Client: My target is glutaredoxin: MKIEIYGIDEPNYRCAGCEQVKKICEESGHKYKFNRIIVMKDGVPTKDDDILHELKQRIEVGILKLPYIFIDNNYVTFSEFKDLIDY
My starting nanobody is: EVQLVESGGGLVQAGGSLRLSCAASGSVSSNSFMGWYRQAPGKQRVVVASISGSGQPYYSNSVKGRFTISRDNAKNTVYLQMNSLKPEDTAVYYCWLMVSVDDGYWGQGTQVTVSS

Predicted complex (target, then binder):
Amino acid sequence: MKIEIYGIDEPNYRCAGCEQVKKICEESGHKYKFNRIIVMKDGVPTKDDDILHELKQRIEVGILKLPYIFIDNNYVTFSEFKDLIDY
Amino acid sequence: EVQLVESGGGLVQAGGSLRLSCAASGSVSSNSFMGWYRQAPGKQRVVVASISGSGQPYYSNSVKGRFTISRDNAKNTVYLQMNSLKPEDTAVYYCWLMVSVDDGYWGQGTQVTVSS
């Protein structure tokens, strides 16, 4: 099972859903790749253009609603993610 | 919708001090960022200082040690204490609020002029 997450992993700019998905993976023993689509630049949360471009090649993105979760290259909702990893 | 109300700009002699204030109307989360940018004539708007909802500050190298940013979350207000002002600090100072990376707001700007 290949798990990829696009989200926020910054100590001073929190994403509750991003933290929850990471915690679920870690507690269930699943490896995952976390793509930091928001980074700190000059003390300010900023979109990483390269990561955002990568995400937009995989799915249609309007306003960012993080996290985005992929299992075996397929986009999944948070509910589907929990079902697939039996959490 | 959030509106930003700035105050505290003006004319001051080099070595002097000014205190900028910016109050945000509306609901502002503890995960928001607030701060100050400035724009000198003919230059790009650049960060001066920012502060996280938890109070973690950031300063540009040009103001570090001279300026202090602080935040009162109960009043949704950010402050910039500017000490040891130099003519190079002359700019329009803009208050800034980020509610999310897609949802940011700018103040109207306040002129700060530092005479030699």
């Amino acid at each position: 099972m290949k798990i990829e997450i696009y989200g926020i992993d910054e100590p001073n700019y929190r994403c509750a859903g991003c933290e929850q998905v990471k915690k679920i993976c870690e507690e269930s023993g699943h490896k995952y790749k976390f793509n930091r689509i928001i980074v700190m630049k000059d003390g300010v949360p900023t979109k990483d253009d390269d990561i955002l471009h990568e995400l937009k090649q995989r799915i249609e993105v309007g306003i960012l609603k993080l996290p985005y979760i992929f299992i075996d290259n397929n986009y999944v909702t948070f509910s589907e993610f929990k079902d697939l990893i039996d959490y | 919708e959030v509106q930003l109300v700035e105050s505290g700009g003006g004319l001051v002699q080099a070595g002097g001090s000014l205190r900028l204030s910016c109050a945000a109307s509306g609901s502002v989360s503890s995960n928001s960022f607030m701060g100050w940018y400035r724009q000198a004539p003919g230059k790009q708007r650049v960060v001066v200082a920012s502060i996280s909802g938890s109070g973690q500050p950031y300063y540009s190298n040009s103001v570090k040690g001279r300026f202090t940013i602080s935040r009162d979350n109960a009043k949704n207000t950010v402050y910039l204490q500017m000490n040891s002002l130099k003519p190079e600090d002359t700019a329009v100072y803009y208050c800034w609020l980020m509610v999310s990376v897609d949802d940011g707001y700018w103040g109207q700007g306040t002129q700060v002029t530092v005479s030699s």
How does it sit?

Consultant: The structures and binding verdicts here all come from computation, not experiment. Numbering runs sequentially along each chain, not by an antibody scheme. Edited residues are always the binder's, and their partners the target's.

The binder's CDR1 lies against target Asn12, Tyr13 and Arg14, with Phe33 also reaching Met40 and Pro45. CDR2 meets target Asn12, Asp42 and Gly43. CDR3 covers target Val44 and Pro45, and its Val101 and Asp102 reach Lys47. This design is our first baseline.

Client: What about a candidate with p.Ser100Leu and p.Val101Ile?

Consultant: Ser100 grazes Tyr13. Val101 hydrogen-bonds to Tyr13 through its backbone and packs against Tyr13, Ile38, Pro45 and Lys47. The pair is predicted to impair binding. No reliable pose emerges, so crowding by the larger side chains is only a guess.

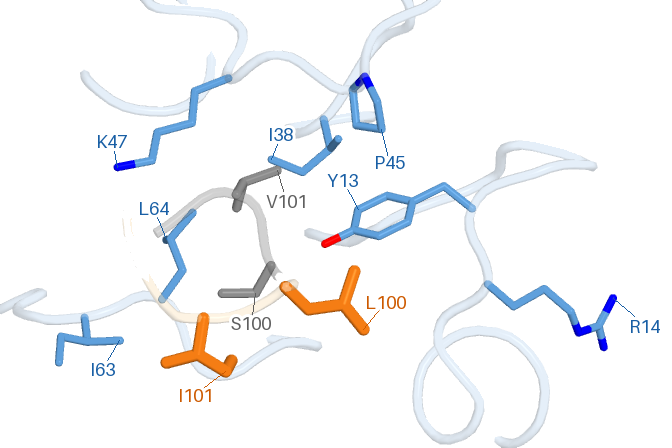
The edits p.Val101Ile and p.Ser100Leu near target Tyr13, Ile38 and Lys47, with old side chains gray, new ones orange and target residues blue. The close-ups each come from a single predicted structure, whose polar contacts are dashed; the text goes by what most predictions agree on, which may be fewer bonds.

Client: And p.Tyr58Arg with p.Val101Ala?

Consultant: Tyr58 hydrogen-bonds to Asp42 and rests on Asp42 and Gly43, while Val101 supplies nonpolar packing. This candidate is predicted to bind far worse. Its placement is uncertain, but losing an aromatic ring and trimming valine plausibly removes useful contact surface.

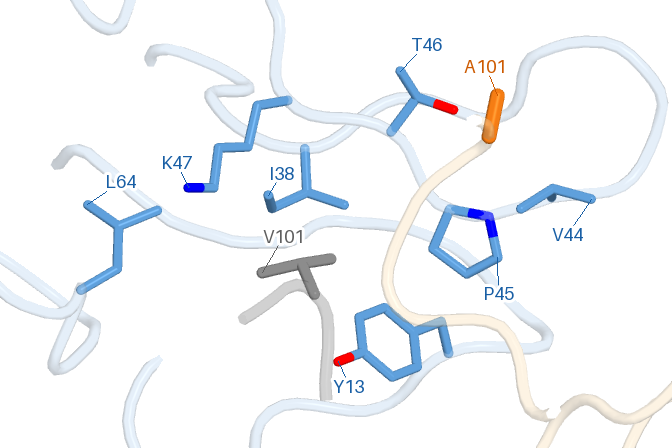
The edit p.Val101Ala near target Tyr13, Ile38 and Pro45.

Client: How about p.Asn31Val, p.Ser52Tyr, p.Tyr58Phe and p.Val99Ala?

Consultant: Asn31 touches Tyr13 and Arg14, hydrogen-bonding to the latter's backbone. Tyr58 bonds to Asp42, Ser52 brushes Asn12, and Val99 brushes Tyr13. By the model, binding is less likely. The pose is unresolved, though Val31 and Phe58 both lack their predecessors' hydrogen-bonding groups, which may matter.

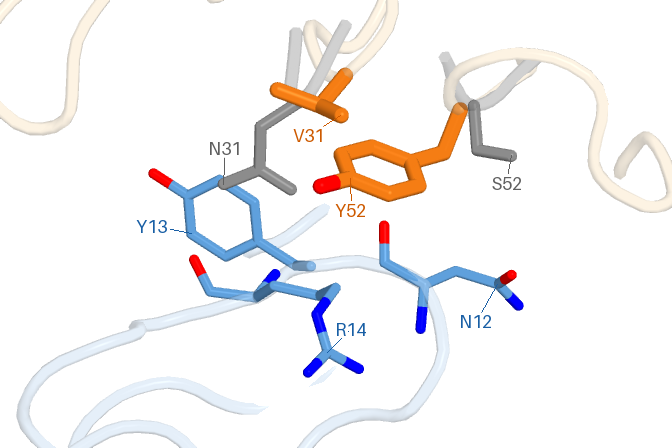
The edits p.Ser52Tyr and p.Asn31Val beside target Asn12, Tyr13 and Arg14.

Client: What of p.Phe33Leu, p.Ser52Thr, p.Ser100Asp and p.Val101Leu?

Consultant: Phe33 spans Asn12, Tyr13, Met40 and Pro45, Val101 sits against Ile38 and its neighbors, and both serines are marginal. Together, the edits are predicted to impair binding greatly. No dependable contacts result, but leucine may cover that broad patch less well than Phe33's flat ring.

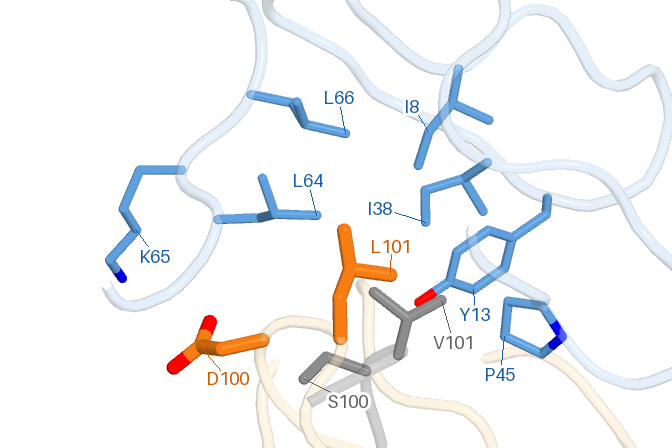
The edits p.Val101Leu and p.Ser100Asp near target Tyr13, Ile38 and Leu64.

Client: Suppose we make p.Phe33Asn, p.Ser50Val, p.Ser54Asn and p.Val101Tyr?

Consultant: Ser50 hydrogen-bonds to Gly43's backbone and Ser54 to Asn12, while Phe33 and Val101 flank Pro45. The candidate is predicted to bind much worse, and the model cannot place it. Removing a ring and two hydroxyls while enlarging position 101 leaves several possible causes.

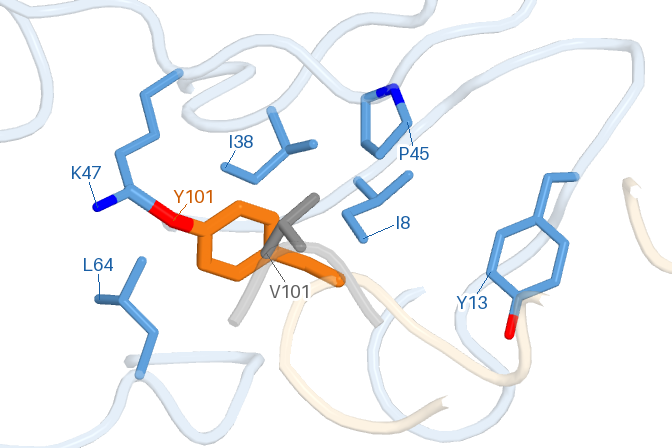
The edit p.Val101Tyr near target Tyr13, Ile38 and Lys47.

Client: What do p.Phe33Tyr and p.Met98Ile do?

Consultant: Both original residues lean on Pro45, and Phe33 also covers Asn12, Tyr13 and Met40. The pair is predicted to bind worse. With no trustworthy pose, the contacts cannot explain why such conservative edits fare this way.

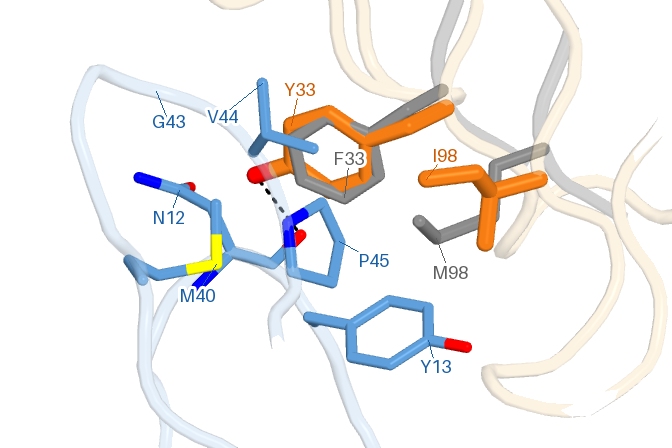
The edits p.Phe33Tyr and p.Met98Ile near target Asn12, Met40 and Pro45.

Client: And p.Ser50Gly with p.Ser54Asn?

Consultant: These serines bond to Gly43's backbone and Asn12, respectively. The model makes this candidate far less likely to bind and leaves its position unsettled. Glycine has no hydroxyl to offer Gly43, a plausible cost, though the other edit may contribute.

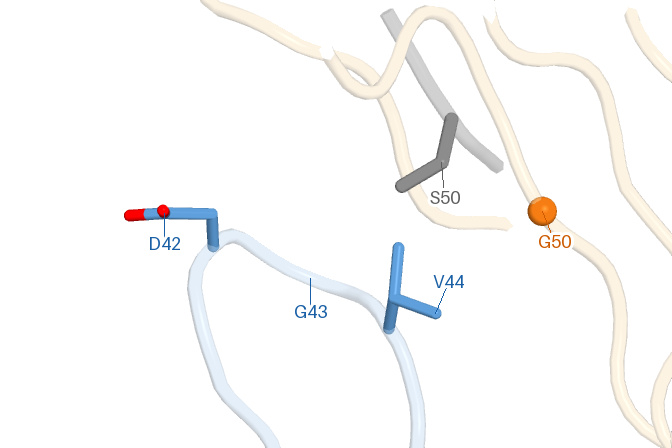
The edit p.Ser50Gly beside target Asp42, Gly43 and Val44.

Client: How about p.Phe33Tyr with p.Val99Gln?

Consultant: Phe33 covers the patch from Asn12 to Pro45, whereas Val99 only skims Tyr13. These edits are predicted to improve binding, and both enter the baseline. Tyr33 keeps the ring's packing and adds a hydrogen bond to Asn12's backbone, while Gln99 remains peripheral. That bond may help, but the same tyrosine fares worse alongside Ile98, so it cannot take sole credit.

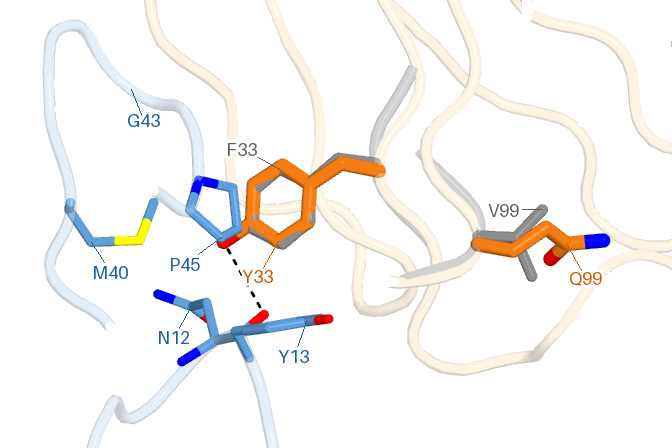
The edits p.Phe33Tyr and p.Val99Gln near target Asn12, Tyr13 and Pro45.

Client: What about p.Ser50Met, p.Gln56Ile, p.Tyr58Glu and p.Ser100Val?

Consultant: Ser50 bonds to Gly43, Gln56 touches Asn12, and Ser100 grazes Tyr13. Tyr58 now simply packs on Asp42 and Gly43. The set is predicted to impair binding severely. The geometry is uncertain, but Glu58 could repel Asp42, and Met50 lacks the hydroxyl.

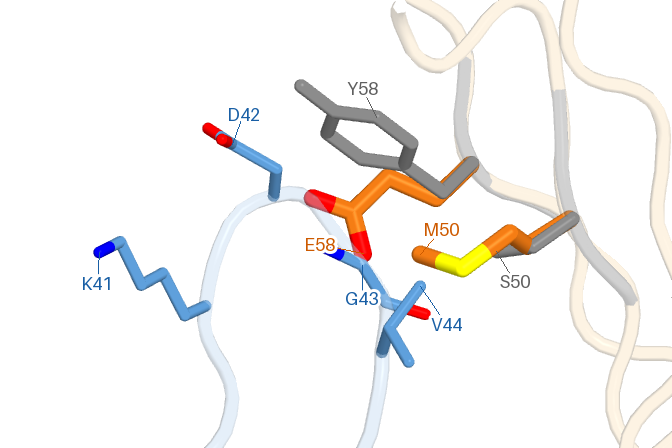
The edits p.Ser50Met and p.Tyr58Glu near target Asp42 and Gly43.

Client: And p.Asn31Leu, p.Ser54Asp, p.Tyr58Phe and p.Asp102Ser?

Consultant: Asn31 bonds to Arg14, Ser54 bonds to Asn12, and Tyr58 rests on Asp42 and Gly43. Asp102 forms a salt bridge with Lys47, touches Ile63 and bonds to Leu64's backbone. By the model, binding becomes much less likely. No firm pose appears, and disturbing several polar contacts at once may be responsible.

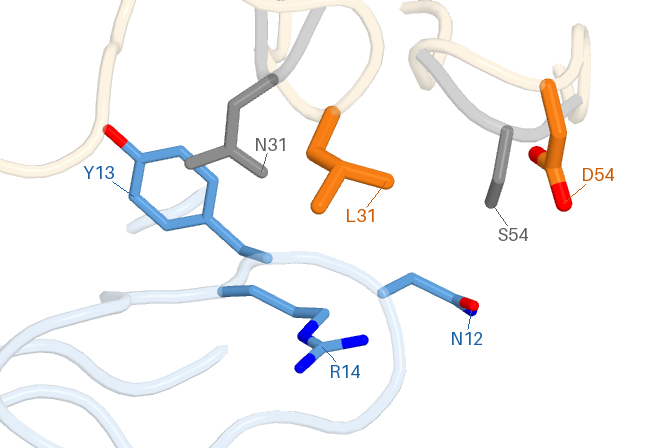
The edits p.Asn31Leu and p.Ser54Asp beside target Asn12, Tyr13 and Arg14.

Client: What happens with p.Asn31Ile and p.Tyr33Asn?

Consultant: Asn31 holds Arg14's backbone, and Tyr33 bonds to Asn12 while covering Tyr13, Met40 and Pro45. This candidate is predicted to bind far worse. It has no convincing placement, probably because CDR1 gives up both its amide at 31 and its ring at 33.

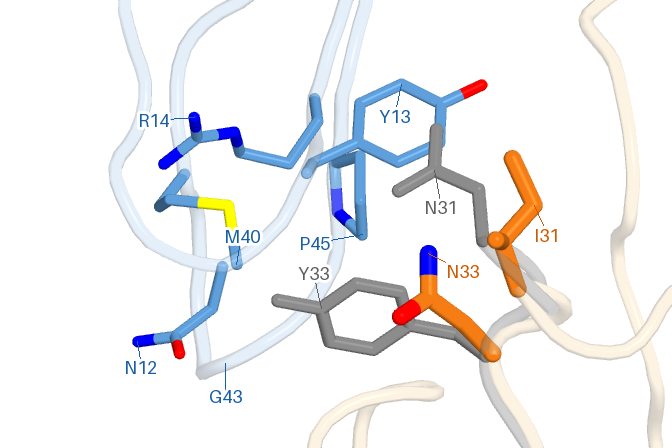
The edits p.Tyr33Asn and p.Asn31Ile near target Tyr13, Arg14 and Pro45.

Client: Consider p.Ser50Thr, p.Met98Ile, p.Val101Leu and p.Asp102Thr.

Consultant: Ser50 bonds to Gly43, Met98 touches Tyr13 and Pro45, Val101 packs around Ile38, and Asp102 pairs with Lys47. The combination is predicted to bind better and becomes the baseline.

Thr50 keeps the Gly43 bond and adds packing, while Ile98 stays on Pro45. Leu101 reaches Ile38, Leu64 and Leu66, and its backbone bonds to Lys47. Binder Ser52 settles against Asn12, and Ser100's backbone bonds to Tyr13. Thr102 has no lasting contact, and Tyr33 loses its Asn12 bond. Added nonpolar packing may outweigh the lost salt bridge, though Ile98 and Leu101 each also appear in poorer candidates, so context seems important.

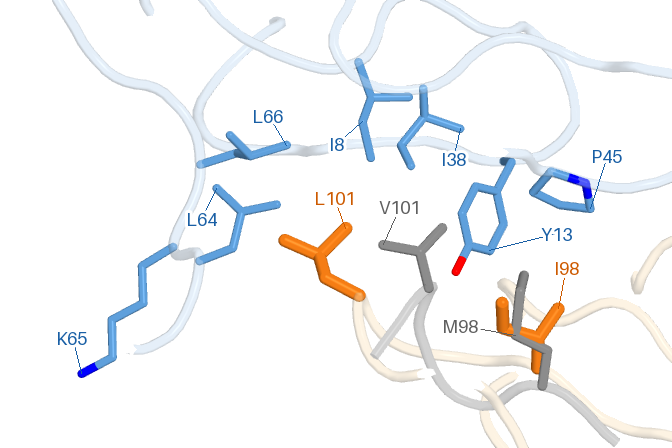
The edits p.Val101Leu and p.Met98Ile near target Ile38, Pro45, Leu64 and Leu66.

Client: What of p.Thr50Ser, p.Ile98Pro, p.Leu101Val and p.Gly104Asp?

Consultant: Thr50 holds Gly43, Ile98 meets Pro45, Leu101 lies against Ile38, Leu64 and Leu66, and Gly104 has no steady partner. The edits are predicted to impair binding sharply.

The pose shifts. Ser50 and Pro98 keep those partners, Val101 meets target Leu52 and Leu64, and Asp104 forms a salt bridge with Lys47. However, binder Asn31 stops packing on Tyr13 and Arg14, and Ser52 leaves Asn12. The new charge pair apparently cannot compensate.

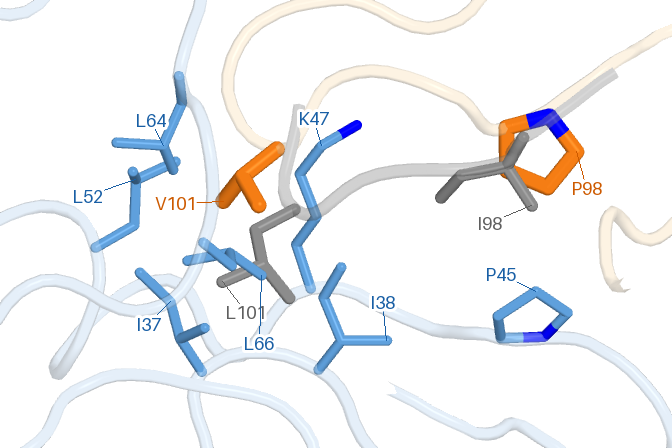
The edits p.Leu101Val and p.Ile98Pro near target Pro45, Leu52 and Leu64.

Client: And p.Thr50Tyr, p.Ser52Arg, p.Tyr58Thr and p.Leu101Met?

Consultant: Thr50 and Tyr58 share Gly43, Ser52 touches Asn12, and Leu101 occupies the nonpolar patch. The model rates this candidate far less likely to bind. Its docking is unclear, but tyrosine and arginine may be too bulky where small residues approach the target's loops.

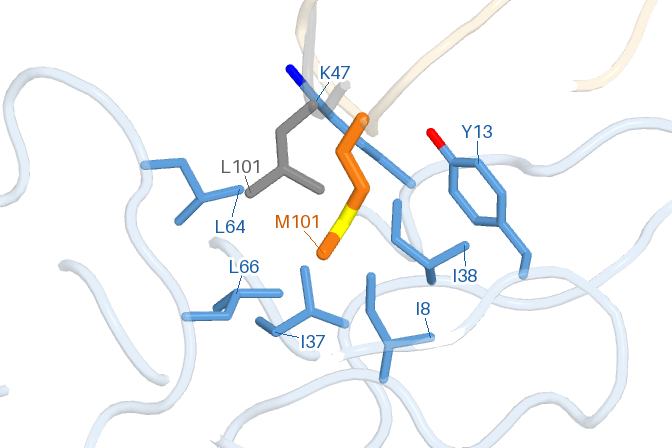
The edit p.Leu101Met near target Ile38, Leu64 and Leu66.

Client: How about p.Ser52Pro, p.Gly53Ser, p.Gln56His and p.Gly104Asn?

Consultant: Ser52 packs on Asn12, Gln56 just brushes it, and neither glycine has a steady partner. This set is predicted to improve binding, so all four join the baseline.

Pro52 stays against Asn12, while the other three make no lasting contact. Leu101's backbone switches from Lys47 to Tyr13, Thr102 packs on Lys47, and Ser54 and Ser100 lose their hydrogen bonds. The contacts offer no clear explanation, though adding proline and replacing glycines may stiffen the loops helpfully.

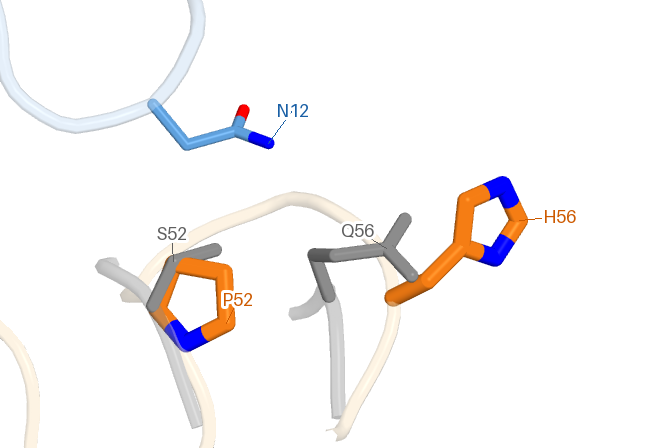
The edits p.Ser52Pro and p.Gln56His beside target Asn12.

Client: What about p.Tyr33Phe with p.Pro52Glu?

Consultant: Both current residues touch Asn12, and Tyr33 extends to Tyr13, Met40 and Pro45. The pair is predicted to bind much worse, without a credible pose. Phenylalanine serves in the starting design, so the longer, charged Glu52 is the likelier cause, though it is not isolated.

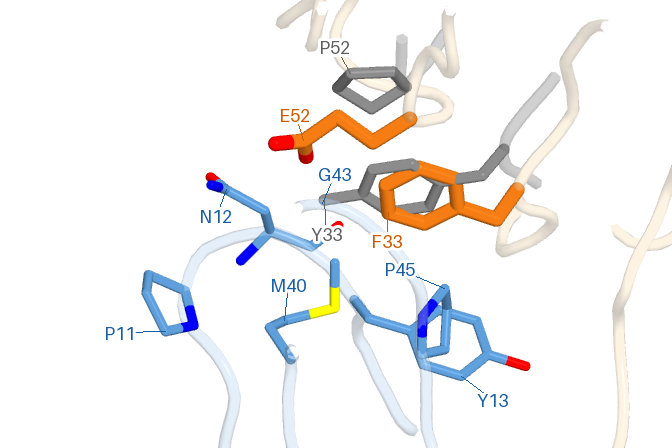
The edits p.Tyr33Phe and p.Pro52Glu near target Asn12, Tyr13 and Pro45.

Client: And p.Pro52Ala, p.Gly55His, p.Tyr58Lys and p.Gln99Ile?

Consultant: Pro52 packs on Asn12, Gly55 skims it, Tyr58 covers Asp42 and Gly43, and Gln99 grazes Tyr13. These edits are predicted to impair binding greatly. The pose is again uncertain, but as with arginine, a positive charge near Asp42 may be a poor substitute for the ring.

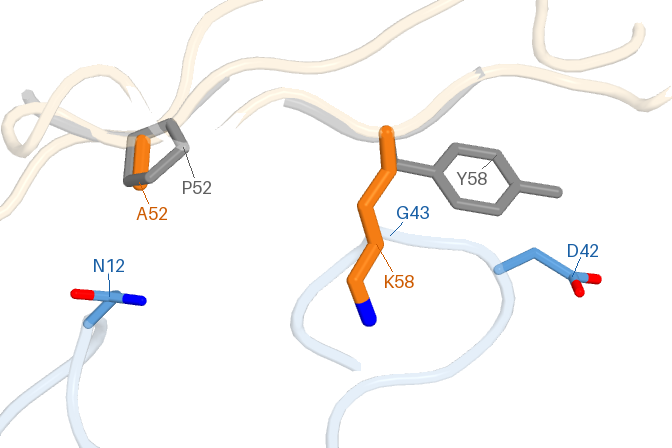
The edits p.Tyr58Lys and p.Pro52Ala near target Asn12, Asp42 and Gly43.

Client: Which design comes out best?

Consultant: The baseline carrying Pro52 is predicted to bind far better than the start, with moderate confidence in its interface.
Its sequence is: EVQLVESGGGLVQAGGSLRLSCAASGSVSSNSYMGWYRQAPGKQRVVVATIPSSGHPYYSNSVKGRFTISRDNAKNTVYLQMNSLKPEDTAVYYCWLIQSLTDNYWGQGTQVTVSS

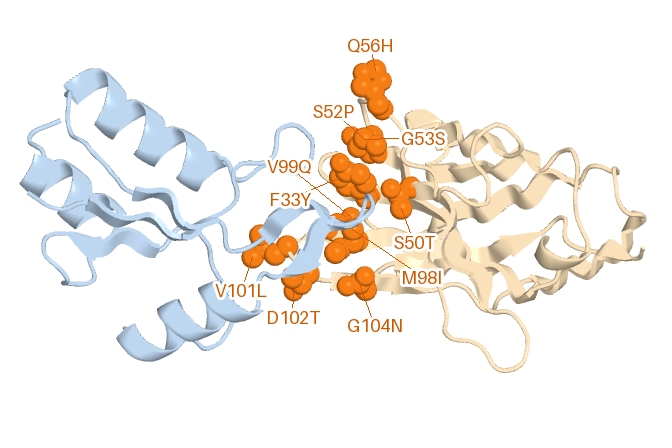
The whole final complex, with the target pale blue, the binder pale orange and side chains that differ from the start as orange spheres.

Client: So what does this target want?

Consultant: The predictions favor an aromatic ring at binder position 33 over target Asn12, Tyr13, Met40 and Pro45, with Asn31 bonding to Arg14's backbone. In CDR2, they favor a small hydroxyl residue at 50 for Gly43, a compact one at 52 against Asn12, and Tyr58 over Asp42 and Gly43. In CDR3, they favor nonpolar packing: Trp96 and Ile98 on the target's Val44–Pro45 strand, and Leu101 against Leu64 and Leu66. A salt bridge to target Lys47 appears dispensable.

Since every edit comes with others, these preferences are inferences. The predictions argue against losing the ring at 33, placing nonpolar residues at 31, adding bulk at 50 or 52, and replacing Tyr58, even with a charge that complements the target's Asp42.